Side-chain swaps in a nanobody against C-factor

The target is C-factor from Trametes: MASKKTIVHVSSTGGSLGSIERVGARLVSYGMSKTALNMLARKQQAERPDFTILTVCPGWVKTGLGGDAAPLEPSESVAGLMKIITSATESDKGKYVRYNGEIIPW

The starting nanobody, numbered sequentially like the target: QVQLQESGGGLVQAGGSLRLSCAASGNTLGDWNNGWYRQAPGKEREFVAAIEADGGTYYADSVKGRFTISRDNAKNTVYLQMNSLKPEDTAVYYCASSYPSYWGQGTQVTVSS

Predicted complex (target, then binder):
Amino acid sequence: MASKKTIVHVSSTGGSLGSIERVGARLVSYGMSKTALNMLARKQQAERPDFTILTVCPGWVKTGLGGDAAPLEPSESVAGLMKIITSATESDKGKYVRYNGEIIPW
Amino acid sequence: QVQLQESGGGLVQAGGSLRLSCAASGNTLGDWNNGWYRQAPGKEREFVAAIEADGGTYYADSVKGRFTISRDNAKNTVYLQMNSLKPEDTAVYYCASSYPSYWGQGTQVTVSS
Repeated sequence: MASKKTIVHVSSTGGSLGSIERVGARLVSYGMSKTALNMLARKQQAERPDFTILTVCPGWVKTGLGGDAAPLEPSESVAGLMKIITSATESDKGKYVRYNGEIIPW
Repeated sequence: QVQLQESGGGLVQAGGSLRLSCAASGNTLGDWNNGWYRQAPGKEREFVAAIEADGGTYYADSVKGRFTISRDNAKNTVYLQMNSLKPEDTAVYYCASSYPSYWGQGTQVTVSS
């Protein structure tokens, strides 16, 4: 952990090609931008096997952007993301994961 | 401007089921995050369930396994399927949307013992 080189990309399930049936056909521009970020993350991990590259979704969070109807407090999302980041091992390199630990298909 | 209209509330005996609907006009629900909240008399409004535009779902612990949120994009409607209802589920149920932050007028659910 202490000497680990970690890069975290904040993406969204909306960028997951494997989730299209669940996500649906909407938000094309947002989805395209997050899929582009996902591609960057995948190439970075391939180029630098010595780094841990994680791609994460923070969930729907009570922020100015997320609104007061969102179910997650910012502290809940951050706690989940920090757990993922600090507990990552070799087997977690290149993973696409939600704040709660659920694996997102690419 | 967005308007959210809840429907499907009513009186039901404990153990029964209801399906609430939240129909939107002025926006497309599939582009947005949507949630259900409830408020019993004398209590604060509490979270029940939510569905993100990207399909992720959230449930309060008190309803997990009994309630299911879903969305029908063709009907621009979000649903809350409520099974195994208990008297403590009695409340006014509100639909909400994250973009912009809108709330419906509410629909009464009453569960008799």

Every structure and binding effect here is computed, not measured.

Problem. Our first step is T28I/S101D. Binder Thr28 rests against target Arg26, and binder Ser101 grazes target Gly67 and Asp68. Is the variant predicted to bind worse than the starting design?

Solution. No, about the same, so the start remains the incumbent, our best design so far. The variant cannot be placed reliably, so contacts offer no explanation.

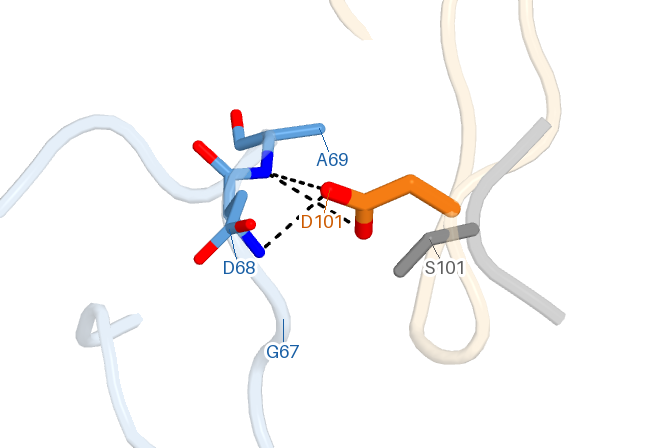
S101D near target Gly67, Asp68 and Ala69, with the old side chain gray, the new orange and the target blue. Dashes in these pictures mark polar contacts in a single prediction; the text counts only contacts that most of the models share.

Problem. Consider G30Q/N33S/Y58S. Binder Gly30 brushes target Arg26, and binder Asn33 meets target Trp60. Binder Tyr58 lies against target Trp60, Pro71, Leu72 and Tyr99, hydrogen-bonding to Arg98 and the Trp60 backbone. Should we expect to keep, gain or lose binding?

Solution. A loss is predicted, with no dependable pose. Removing the well-connected tyrosine may be responsible, but no swap is isolated.

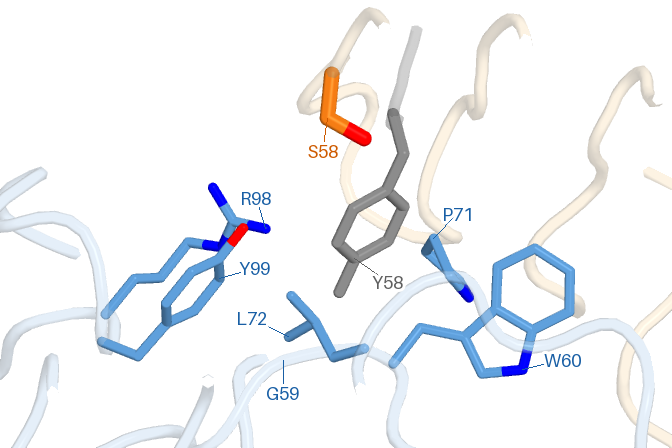
Y58S near target Trp60, Pro71, Leu72 and Tyr99.

Problem. E52Y/Y58E replaces that tyrosine and binder Glu52, which bonds to the target's Trp60 backbone and forms a salt bridge with its Arg98. True or false: this exchange would favor binding.

Solution. False; it is predicted to disfavor binding. The pose is uncertain, but ring and charge apparently cannot trade places.

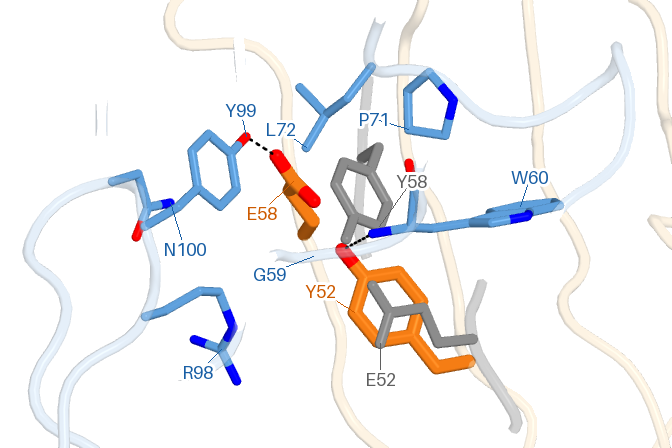
E52Y/Y58E near target Trp60, Pro71 and Arg98.

Problem. Binder Leu29 has no steady contact, and its neighbor Gly30 only skims target Arg26. Would L29E/G30E compromise the hold?

Solution. Unlikely; the predicted hold tightens, making this the incumbent. Binder Glu30 meets target Leu27 and hydrogen-bonds to the backbone there and at Val28. Binder Glu29 finds no steady partner, and binder Asp31 loses its salt bridge to target Arg26. The new backbone bonds plausibly outweigh that loss, though either swap could contribute.

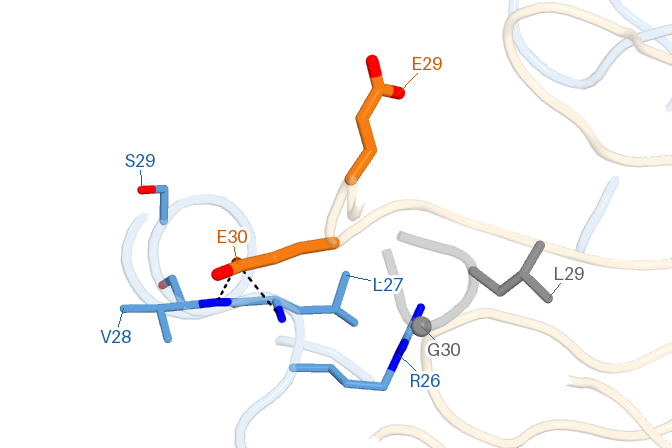
L29E/G30E near target Arg26 through Ser29, with the old binder laid onto the new pose.

Problem. E30L/A50Y/S98F replaces the backbone-binding Glu30 along with binder Ala50, against target Trp60 and Pro71, and binder Ser98, against target Trp60. Gain, loss or neutral?

Solution. A large predicted loss. No trustworthy pose emerges; lost hydrogen bonds and crowding around target Trp60 are both possible causes.

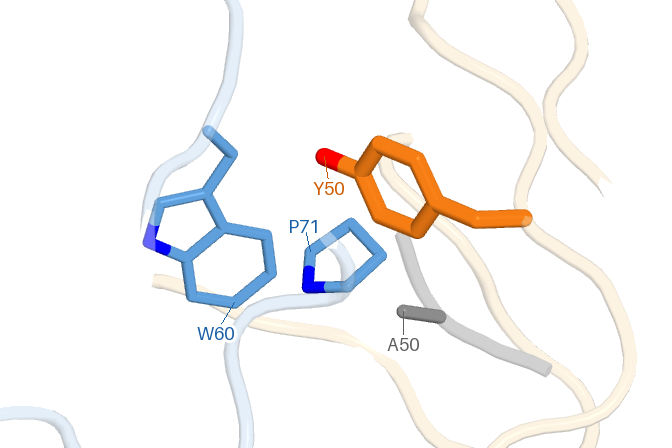
A50Y near target Trp60 and Pro71.

Problem. E29L/E30G/Y99E undoes both new glutamates and changes binder Tyr99, which leans on target Leu65. Should we expect improvement?

Solution. No, expect a decline. The pose is unresolved, and the reversal alone could explain the result, so we learn little about binder Glu99.

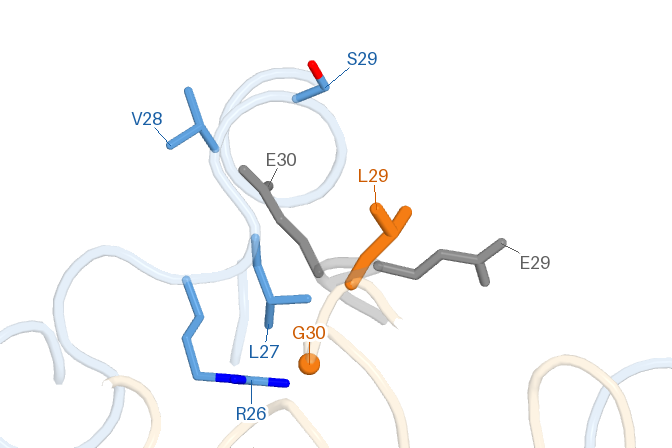
E29L/E30G near target Arg26 through Ser29, with the variant laid onto the earlier design's pose.

Problem. Binder Gly56 scarcely reaches target Arg22. Is the binder worse than the incumbent after G56F?

Solution. No, it is predicted to bind far better and becomes the incumbent. Binder Phe56 settles against target Arg98 and Asn100, probably supplying a broad face that glycine lacks. Elsewhere, binder Glu29 gains a backbone bond to target Leu27 as binder Glu30 lets go of that residue.

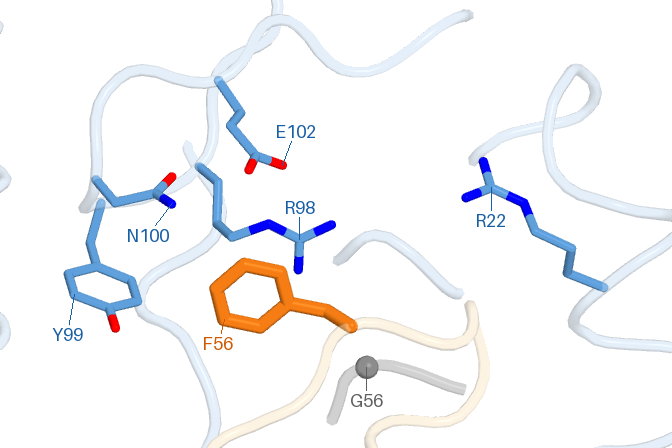
G56F near target Arg22, Arg98 and Asn100.

Problem. Binder Trp32 touches target Leu27, and binder Ser98 touches target Trp60. Will W32V/S98K keep, gain or lose binding?

Solution. It is expected to lose binding. Binder Val32 and Lys98 instead meet target Arg26 and Gly66, respectively. The binder also loses its Glu29 backbone bond and Glu52 salt bridge, which may explain the decline.

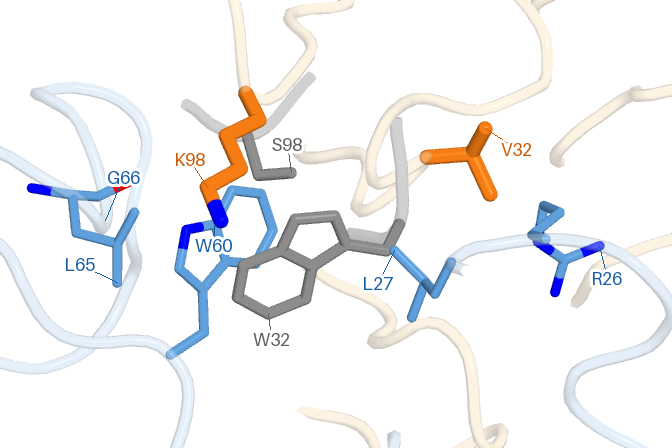
W32V/S98K near target Arg26, Leu27, Trp60 and Gly66.

Problem. Binder Asn33 sits against target Trp60. True or false: N33L would favor binding.

Solution. False; predicted binding falls sharply. Binder Leu33 still touches the same tryptophan, so the contacts do not explain why.

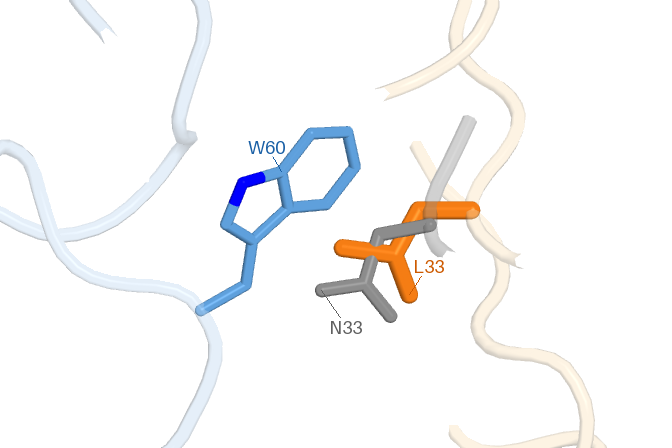
N33L beside target Trp60.

Problem. Binder Thr28 now only grazes target Arg26, while binder Ser98 rests on target Trp60. Would T28I/S98G compromise the hold?

Solution. Unlikely; the modelled hold stays about the same, and the incumbent stands. Binder Ile28 also just grazes target Arg26, and binder Gly98 skims target Trp60 and Gly66. Neither original side chain seems essential.

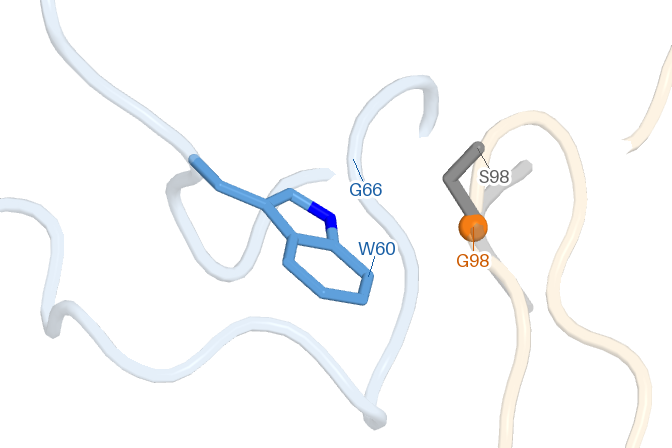
S98G near target Trp60 and Gly66.

Problem. T28I/W32L/S98G repeats that pair and also replaces binder Trp32, which lies on target Leu27. Gain, loss or neutral?

Solution. A predicted gain, and all three swaps enter the incumbent. Binder Leu32 nestles against target Val23 and Leu27, binder Ile28 engages target Arg26, and binder Glu30 adds bonds to the target backbone. Since the pair alone is neutral, W32L makes the difference in this setting, perhaps because leucine fits the hydrophobic patch and lets the loop settle.

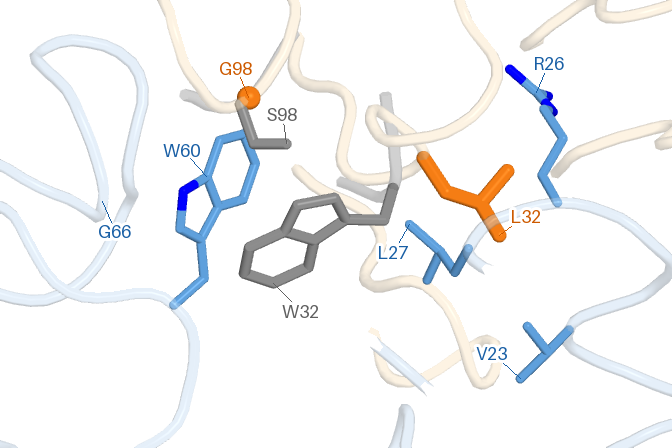
W32L/S98G near target Val23, Leu27 and Trp60.

Problem. Take A53Q/D54W/Y99L. Binder Ala53 brushes target Arg22, Val23 and Leu27. Binder Asp54 contacts target Thr13 and Arg22 and pairs with the charge of Arg98, while binder Tyr99 covers target Gly64 and Leu65. Should we expect improvement?

Solution. No, expect a steep decline. Binder Trp54 spreads across target Thr13, Gly14, Val23, Leu27 and Tyr30, while binder Gln53 and Leu99 touch target Leu27 and Leu65, respectively. This packing may not repay the lost salt bridge and the backbone bonds lost at binder Ile28 and Glu29.

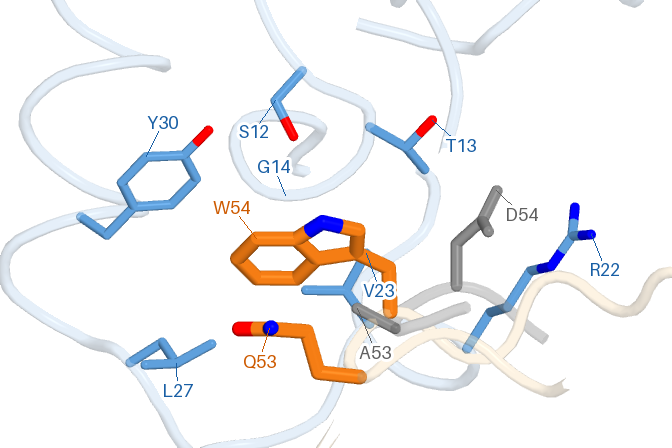
A53Q/D54W near target Thr13, Val23, Leu27 and Tyr30.

Problem. Binder Glu29 bonds backbone to backbone with target Leu27, and binder Leu32 contacts target Val23 and Leu27. Is the binder worse after E29L/L32W?

Solution. Yes, it is predicted to bind worse. Binder Leu29 keeps the bond and reaches target Ala25, and binder Trp32 touches a wider patch. However, binder Ile28 loses target Arg26 and binder Glu30 loses target Leu27, suggesting a displaced loop.

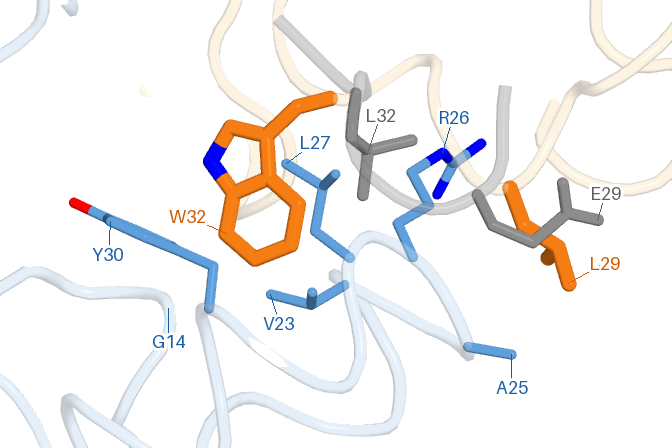
E29L/L32W near target Val23, Ala25, Arg26 and Leu27.

Problem. N33K puts a charge where binder Asn33 meets target Trp60. Is binding likely to be kept, gained or lost?

Solution. Lost, the prediction says. Binder Lys33 retains the contact, but binder Glu29 and Glu30 lose bonds to the target backbone. As with leucine, touching the ring seems no substitute for asparagine's small, polar shape.

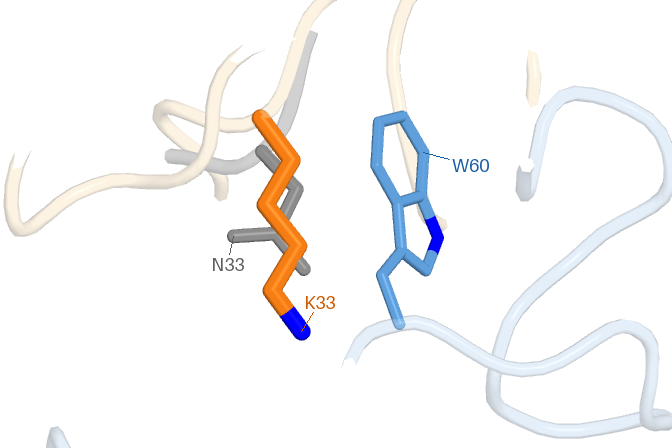
N33K beside target Trp60.

Problem. Binder Phe56 lies against positively charged target Arg98. True or false: F56D would favor binding.

Solution. False; computed binding is far worse. Binder Asp56 forms salt bridges with target Arg22 and Arg98 and a hydrogen bond with Thr13, yet binder Ile28 and Glu29 lose their backbone bonds. Charges must shed water to pair, so these bridges may be worth less than the ring's packing.

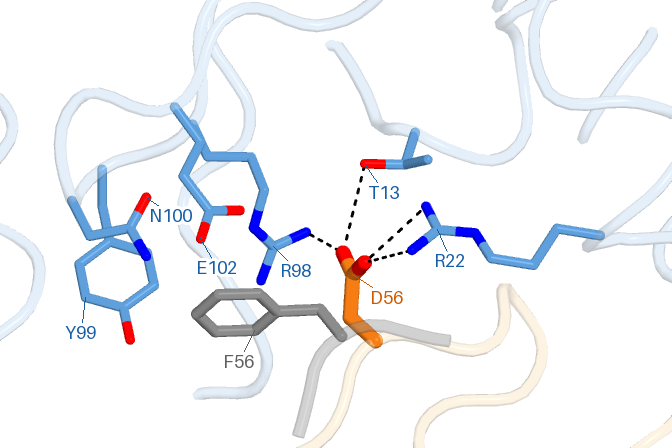
F56D near target Thr13, Arg22 and Arg98.

Problem. Binder Asn33 contacts target Trp60, and binder Ser101 now hydrogen-bonds to the target backbone at Asp68 and Ala69. Would N33M/S101F compromise the hold?

Solution. Yes, severely, by prediction. Both new side chains touch target Trp60, and the phenylalanine also meets Ala69. The serine's bonds vanish and binder Glu30 loses contacts, but replacing binder Asn33 could be costly enough by itself.

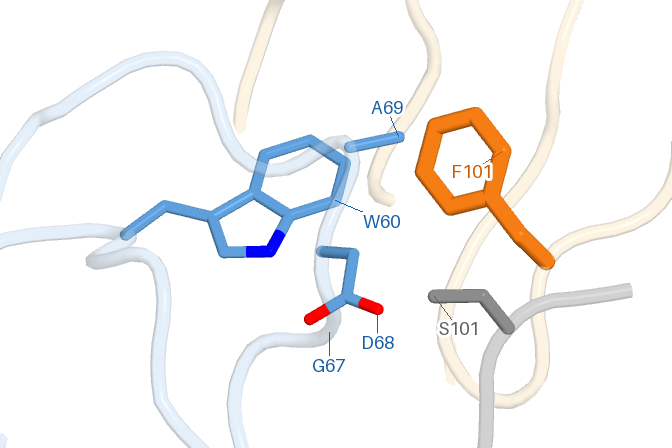
S101F near target Trp60, Asp68 and Ala69.

Problem. Binder Glu30 bonds to the target backbone at Val28, Ser29 and Tyr30, while binder Leu32 rests on target Val23 and Leu27. Is E30G/L32W a gain, a loss or neutral?

Solution. A predicted loss. Binder Gly30 has no lasting contact, binder Trp32 lies on target Arg26, and neighboring backbone bonds disappear. Either swap could be loosening the loop.

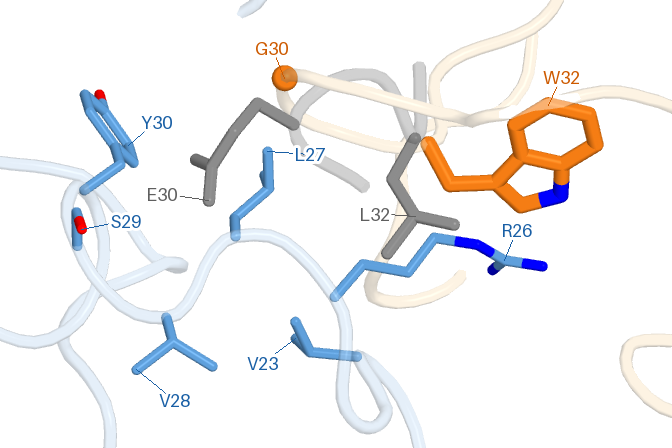
E30G/L32W near target Val23 and Arg26 through Tyr30.

Problem. E30I changes only that backbone-binding glutamate, which also lies against target Leu27 and Ser29. Should we expect improvement?

Solution. No, expect a decline. Binder Ile30 hardly reaches target Leu27, and its side chain cannot hydrogen-bond. Nearby contacts slip too, suggesting that glutamate anchors the loop.

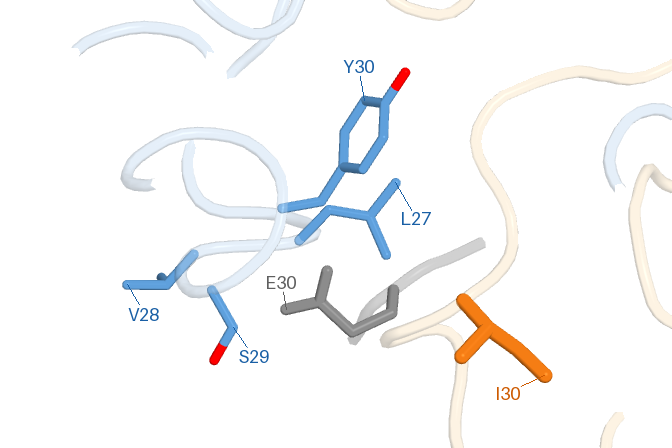
E30I near target Leu27 through Tyr30.

The best design overall carries T28I/L29E/G30E/W32L/G56F/S98G and is predicted to bind far better than the start, with moderate confidence in its modelled interface: QVQLQESGGGLVQAGGSLRLSCAASGNIEEDLNNGWYRQAPGKEREFVAAIEADGFTYYADSVKGRFTISRDNAKNTVYLQMNSLKPEDTAVYYCASGYPSYWGQGTQVTVSS

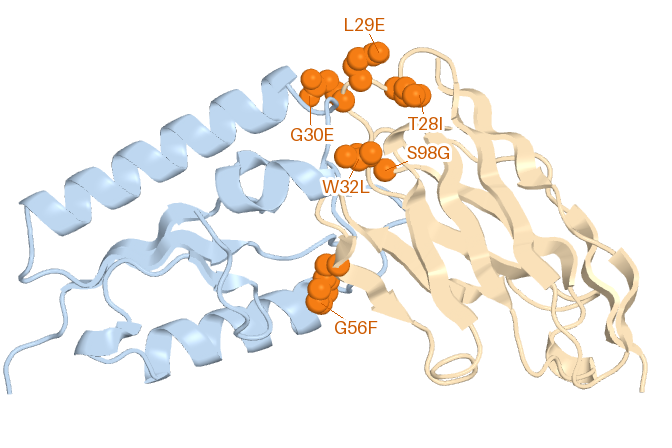
The final complex, with the target pale blue, the binder pale orange and the changed side chains as orange spheres.

What, then, does this target want? The predictions favor an aromatic face at binder position 56 against target Arg98, a glutamate at binder position 30 to accept hydrogen bonds from the target's Val28 to Tyr30 backbone, and a medium-sized hydrophobe, leucine, at binder position 32 against target Val23 and Leu27.

They also favor keeping binder Asn33 beside target Trp60. Less directly, since the evidence comes from combined swaps, they support the binder's small Ala50 and aromatic Tyr58 around target Pro71, its acidic Glu52 and Asp54 at target Arg98, and its Ser101 along the target backbone.

They disfavor leucine, lysine or methionine at binder position 33, aspartate in place of the ring at 56, and probably bulk at 50, 54 and 98. Extra contacts at one position bring no predicted gain here when the binder's loop from Ile28 to Leu32 loses its grip.